# Shaping an antibody against the TIAM2 PDZ domain

Our target is the PDZ domain of human TIAM2, a Rho guanine nucleotide exchange factor. The site takes in an exposed strand edge, a neighboring helix and nearby loops.

Here is the target: DVQLTKTGSVCDFGFAVTAQVDERQHLSRIFISDVLPDGLAYGEGLRKGNEIMTLNGEAVSDLDLKQMEALFSEKSVGLTLIARPPD

And here is the starting antibody Fv: VH: QVQLVQSGAEVRKPGASVTVSCKTSGYAFRYYAIVWVRQAPGQGLEWMGVIIPKNGATYFAQKFKGRVTLTRDTSTSTVFMELSSLRSDDTAIYYCARPNLVVFGGFLPQSLNFWGQGTLVTVSS VL: DIVMTQSPLSLPVTPGEAASISCRSSQSLLDSDGKTKLDWYLQKPGQSPQLLIYLVSNRATGVPHRFSGSGSGTEFTLKISRVEAEDVGVYYCMQRRKGYTFGQGTKVEIK

Folding the sequences together gives this model.
Amino acid sequence: DVQLTKTGSVCDFGFAVTAQVDERQHLSRIFISDVLPDGLAYGEGLRKGNEIMTLNGEAVSDLDLKQMEALFSEKSVGLTLIARPPD
Amino acid sequence: QVQLVQSGAEVRKPGASVTVSCKTSGYAFRYYAIVWVRQAPGQGLEWMGVIIPKNGATYFAQKFKGRVTLTRDTSTSTVFMELSSLRSDDTAIYYCARPNLVVFGGFLPQSLNFWGQGTLVTVSS
Amino acid sequence: DIVMTQSPLSLPVTPGEAASISCRSSQSLLDSDGKTKLDWYLQKPGQSPQLLIYLVSNRATGVPHRFSGSGSGTEFTLKISRVEAEDVGVYYCMQRRKGYTFGQGTKVEIK
Repeated sequence: DVQLTKTGSVCDFGFAVTAQVDERQHLSRIFISDVLPDGLAYGEGLRKGNEIMTLNGEAVSDLDLKQMEALFSEKSVGLTLIARPPD
Repeated sequence: QVQLVQSGAEVRKPGASVTVSCKTSGYAFRYYAIVWVRQAPGQGLEWMGVIIPKNGATYFAQKFKGRVTLTRDTSTSTVFMELSSLRSDDTAIYYCARPNLVVFGGFLPQSLNFWGQGTLVTVSS
Repeated sequence: DIVMTQSPLSLPVTPGEAASISCRSSQSLLDSDGKTKLDWYLQKPGQSPQLLIYLVSNRATGVPHRFSGSGSGTEFTLKISRVEAEDVGVYYCMQRRKGYTFGQGTKVEIK
């Protein structure tokens, strides 16, 4: 597992995600789609293809699109995530 | 149900510009990329570019940089593709397509799950 | 840039026969996430393209099991175990490891 715990802008951590949603537009799975090699996330072990299991203590299935958008839009955020390599 | 409905056929002279619209429905517009692909008569498929509606970020195939402009109108859930400095070899059917995953923070090329009906653009003198 | 090459470009078939389409890339399509970024699309006459197979071997929703994909690295194959009349059209492979590049297409038609 990979754990990232940092305060800052998510864009400054240097990663991007893609997410699967269900028919009701609720999140089901989130994947790391890119990680900048010189970024903080890469240094903490995050890699393209990792699946995010929790964000700030919450399971991905308990998050919605607006919460995800807010997280990526905030100027400064405390971020804790747990991620795992692809199967 | 996801739908992508494109604007109607266009005829233009060389040197002009054309805009094709792609109106979407049935999903949360601002979170999914929209990809543009064209097909010249009797030819294969050719990627042009991508727009992420949430922030308007765009990515282009090298061949089309400088000639293609992609924009969106979130209030109408519509993406627009403008191709400038038209030449006769720009005659093609232009498609918009949507992948299946929402994006945050960047772009990743994805499978193209939903397609518009296509828009014929004819460039002739 | 990644070049995609399909063969054959034209494939006449008798209904009920198997069909096989090859696709080769100029570079490995294995990405850093461990996935091989090769899809197949079918464009039936007069229609928009439709996703058929993604990530080499996964059938898209609603795609019949007679379609199967295989391959790795730079060489890939789409097989139709028993061709039906509704399978006519142009088949494209597409790489998406670096942007998008389609093969030239393989026209499948009933002879």

HC and LC mark the antibody's heavy and light chains, each numbered sequentially. Every structure and outcome we discuss is a computed prediction, untested by experiment.

At the start, HC Val102 and HC Phe104 in CDR-H3 make backbone hydrogen bonds with target Ala19 and Val17, respectively, while their side chains reach the helix. HC Arg30 forms a salt bridge with target Glu69, and LC Asp31 forms another with target Lys48.

## The strand and its neighboring loop

We begin with HC Leu101Asp: predicted binding goes up. The leucine lies across target Thr18, Ala19 and Gln20, whereas aspartate rests on just the last two. This fairly polar surface may suit a short polar side chain better than a greasy one. The variant becomes our working design.

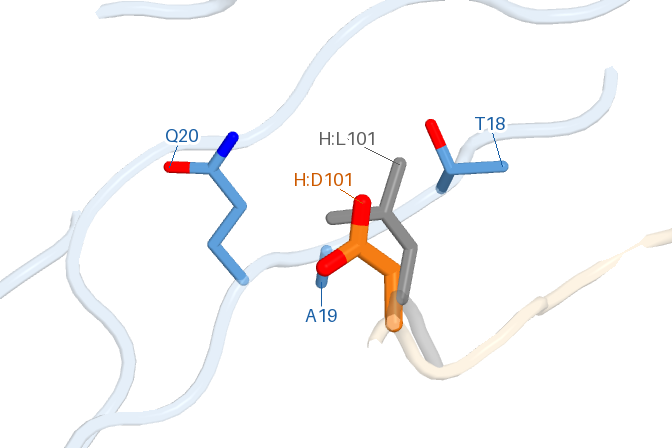
HC Leu101Asp beside target Thr18, Ala19 and Gln20, with the old side chain gray, the new one orange and the target blue. Here and below, any dashes link polar atoms that lie close in one sampled model; the text follows the consensus of the predictions, so the two can differ.

Next, the HC Tyr32His variant is predicted to be a better binder than the working design. Tyrosine, in CDR-H1, only grazes target Val21 and Gln25; the smaller histidine hydrogen bonds to that glutamine, a plausible source of the gain. Nearby, HC Asn100 gains a hydrogen bond to the target Val21 backbone, and HC Asp101 shifts from target Ala19 to Thr18. We keep the histidine.

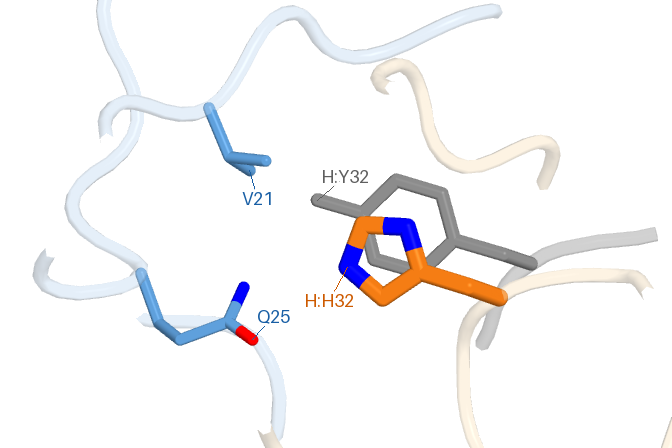
HC Tyr32His with target Val21 and Gln25.

## CDR-H3 along the strand

For HC Asn100Asp together with HC Val103Tyr, the computed effect is strongly unfavorable. Aspartate loses the bond to the target Val21 backbone, while tyrosine sits against target Thr18, as valine does. The added charge or the bulky ring could be responsible, and we keep neither.

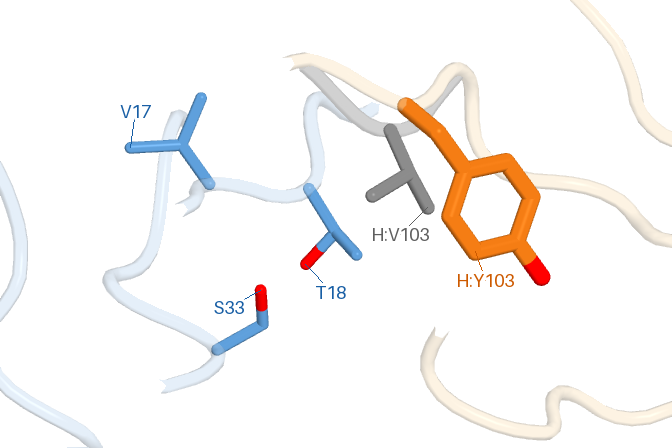
HC Val103Tyr with target Val17, Thr18 and Ser33.

With HC Val103Ile and HC Gly105Phe in place, predicted binding is far weaker than for the working design. Beforehand, the valine contacts target Thr18 and the glycine skims target Phe15, Ala16 and Phe72. Afterward, the antibody cannot be placed reliably, so crowding is only a guess.

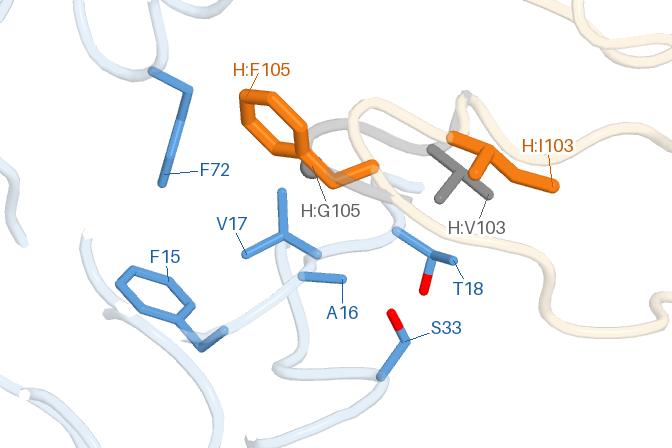
HC Gly105Phe and HC Val103Ile near target Phe15, Ala16, Thr18 and Phe72.

Now HC Asp101Arg: modelled binding drops sharply. Arginine keeps the contacts with target Thr18 and Gln20, hydrogen bonds to the threonine, and reaches target Ala19 and Phe31. But HC His32 and HC Asn100 both lose their hydrogen bonds to the target. A long, positive side chain seems to buy local contact at its neighbors' expense.

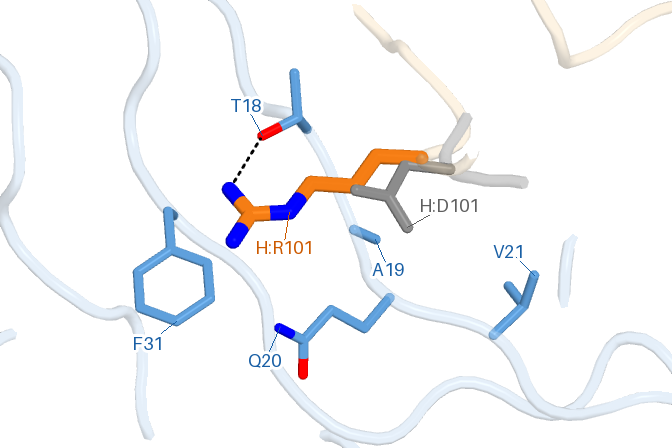
HC Asp101Arg with target Thr18, Ala19, Gln20 and Phe31.

The variant combining HC Asp101Glu and HC Val103Ile is a worse binder in the prediction. Glutamate preserves the charge and the packing against target Thr18 and Gln20, but isoleucine touches that threonine more lightly than valine, and the HC Asn100 bond disappears. Each replacement adds just one carbon, and we cannot apportion the cost.

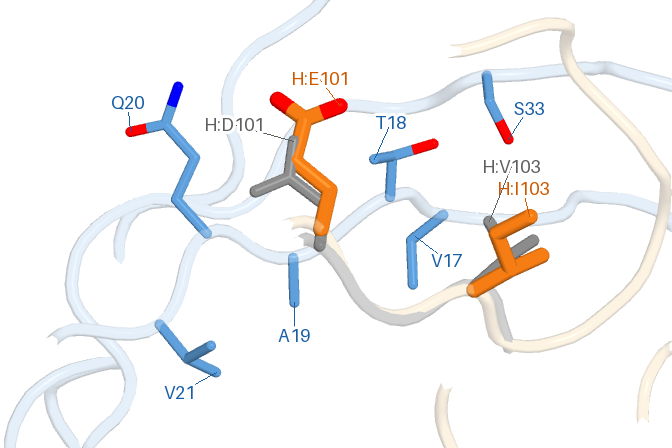
HC Asp101Glu and HC Val103Ile along target Val17 through Val21.

For HC Asp101Tyr, the expected effect is very unfavorable. Tyrosine also lies against target Thr18 and Gln20, adding a hydrogen bond to the latter, while HC Asn100 again loses its own. Taken with leucine and arginine, this suggests a preference here for shortness, negative charge or both. Aspartate stays.

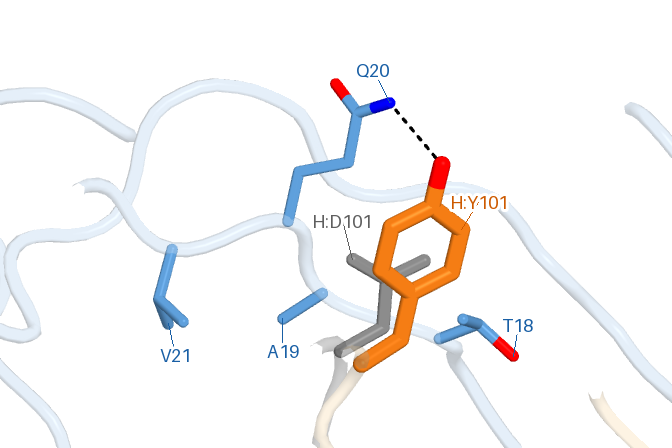
HC Asp101Tyr with target Thr18, Ala19, Gln20 and Val21.

## The rim and the helix side

With HC Ala28Leu in CDR-H1, predicted binding is about the same as for the working design. The backbone hydrogen bond to target Gln25 persists, and leucine adds packing against that residue to no evident benefit. We retain alanine.

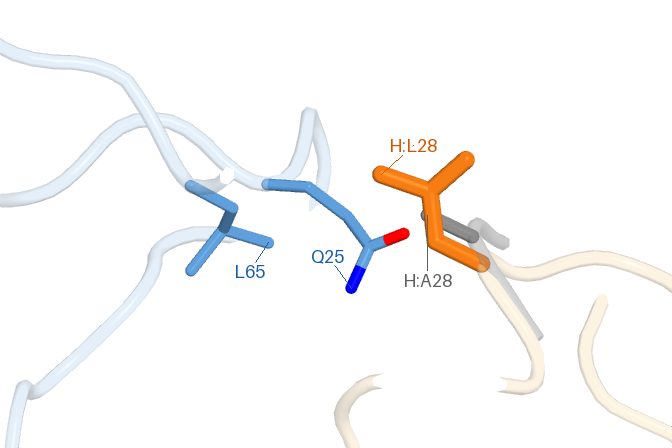
HC Ala28Leu with target Gln25 and Leu65.

Turn to HC Val102Leu: computed binding falls steeply. Valine pairs its backbone with target Ala19 and leans on target Leu65, but the leucine variant yields no trustworthy bound structure. Valine branches close to the backbone and favors an extended strand, so shape may matter here as well as hydrophobicity.

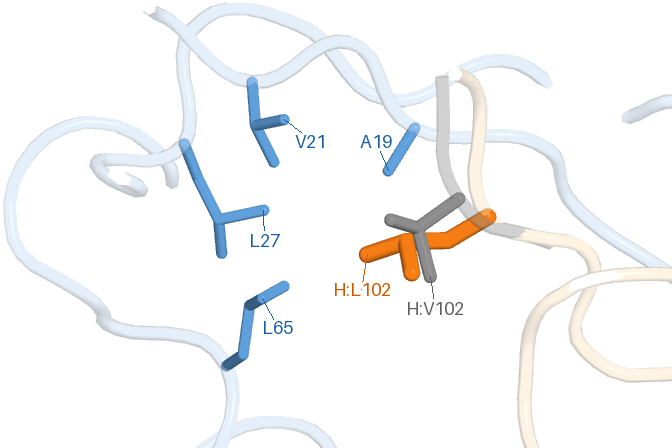
HC Val102Leu among target Ala19, Val21, Leu27 and Leu65.

The HC Val102Tyr variant is predicted to be a far worse binder. Again the placement is too uncertain for us to read new contacts. Both results fit the idea of limited room between strand and helix, and valine remains.

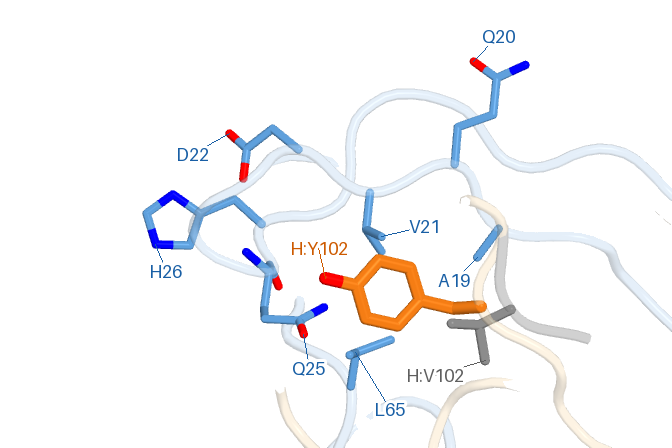
HC Val102Tyr laid onto the earlier design's pose, near target Ala19, Val21, Gln25 and Leu65.

For HC Ala28Gly paired with LC Asp33Glu, the modelled effect is unfavorable. Glycine gives up the backbone bond to target Gln25, perhaps through added flexibility, although HC Tyr31 picks up target Lys66. In CDR-L1, glutamate rests against target Lys48 just as aspartate does. The lost bond is a suspect, but either replacement could contribute, and both are dropped.

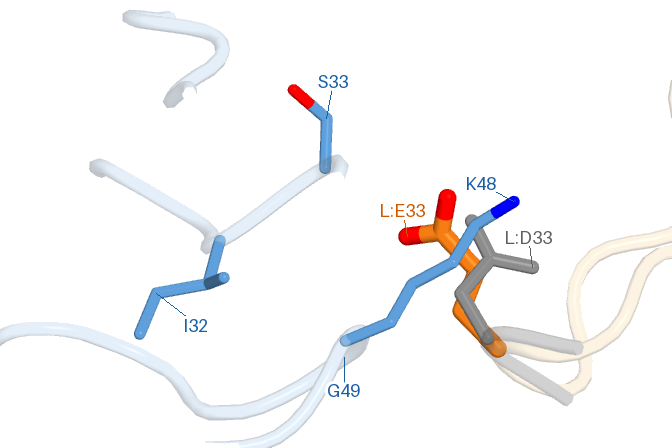
LC Asp33Glu with target Ile32, Ser33, Lys48 and Gly49.

## Around the CDR-H3 tip

With HC Val103Pro and HC Leu108Ser in place, predicted binding is far stronger, and this becomes the working design. Proline trades valine's packing on target Thr18 for a light touch on target Val17. Serine, like leucine, merely brushes target Ser33. Around them, HC Phe104 gains target Ala19 and HC Gln110 settles against target Thr18.

Proline may stiffen the loop in a useful shape, and serine may remove poorly buried hydrophobic surface; the credit belongs to the pair. Notice that the HC Asn100 bond vanishes here too, so its loss alone is a weak explanation for the earlier setbacks.

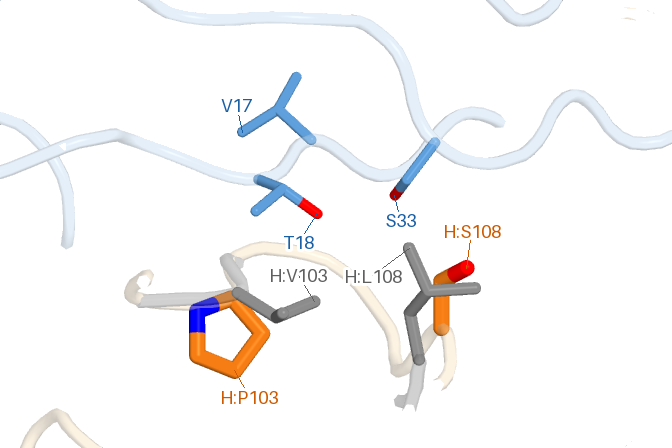
HC Val103Pro and HC Leu108Ser with target Val17, Thr18 and Ser33.

Consider HC Asp101Gly with HC Gly105Phe: expected binding goes a long way down. The new glycine surrenders the packing on target Thr18 and Gln20, while phenylalanine, for all its size, only skims target Phe15, Ala16 and Val17. HC Ser108 gains a hydrogen bond to the target Ser33 backbone, but HC Ala28 loses its bond to target Gln25. The two replacements cannot be separated, and neither is kept.

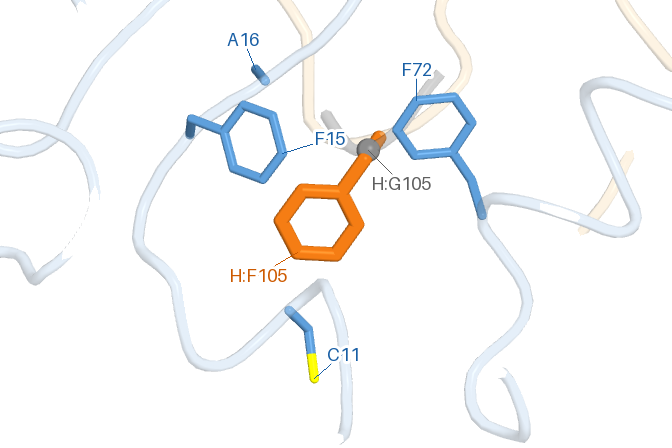
HC Gly105Phe with target Cys11, Phe15, Ala16 and Phe72.

The variant carrying HC Val102Tyr and HC Phe104Asp is computed to be a much worse binder, with no dependable bound arrangement. In the working design, the valine contacts target Val21 and Leu65, and the phenylalanine nestles among target Val17, Ala19, Leu65, Met68, Glu69 and Phe72. A carboxylate should suit that largely hydrophobic pocket poorly, but the tyrosine is already damaging alone, so aspartate's share is unknown.

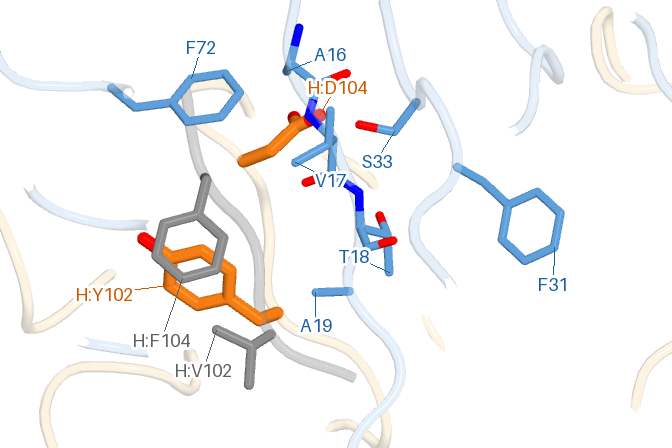
HC Phe104Asp and HC Val102Tyr laid onto the earlier design's pose, near target Val17, Ala19, Phe31 and Phe72.

For HC Pro103Thr, the predicted effect is unfavorable. Neither residue makes much contact with the strand. With threonine, however, HC Val102 loses target Leu65 and HC Phe104 loses target Ala19, and gains elsewhere, including a bond from HC Ser108 to target Ser33, do not compensate. This supports the idea that proline positions its neighbors, and we keep it.

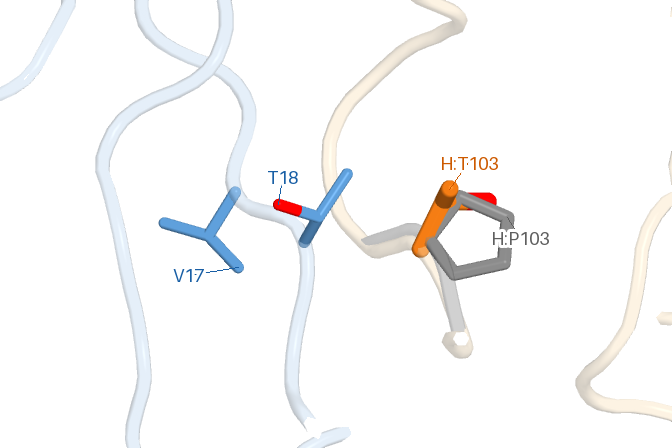
HC Pro103Thr with target Val17 and Thr18.

## The whole interface

Our best design carries HC Tyr32His, HC Leu101Asp, HC Val103Pro and HC Leu108Ser, with the LC unchanged. It is predicted to bind far better than the start, through a confidently modelled interface.

Here is its sequence: VH: QVQLVQSGAEVRKPGASVTVSCKTSGYAFRYHAIVWVRQAPGQGLEWMGVIIPKNGATYFAQKFKGRVTLTRDTSTSTVFMELSSLRSDDTAIYYCARPNDVPFGGFSPQSLNFWGQGTLVTVSS VL: DIVMTQSPLSLPVTPGEAASISCRSSQSLLDSDGKTKLDWYLQKPGQSPQLLIYLVSNRATGVPHRFSGSGSGTEFTLKISRVEAEDVGVYYCMQRRKGYTFGQGTKVEIK

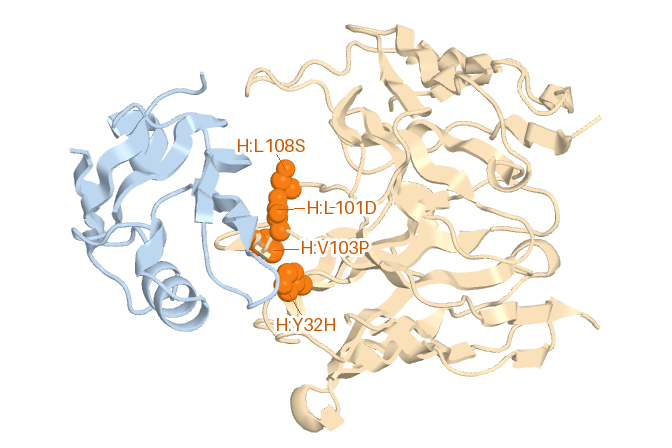
The final complex, with the target pale blue, the binder pale orange and the side chains that differ from the start as orange spheres.

So what does this target want? The predictions favor a CDR-H3 that pairs its backbone with target Val17 and Ala19, presenting a compact valine at HC 102 and a hydrophobic ring at HC 104 toward the helix. They favor a short, acidic aspartate at HC 101, and proline at HC 103 together with serine at HC 108. Around that core, HC His32 and the HC Ala28 backbone bond to target Gln25, while the salt bridges to target Glu69 and Lys48 persist, though no variant probes them directly.

They argue against larger side chains at HC 101 and 102 and, less certainly, against phenylalanine at HC 105 or glycine at HC 28, both seen only in combinations. Above all, they favor a loop that fits the strand closely over side chains that simply reach more of the target.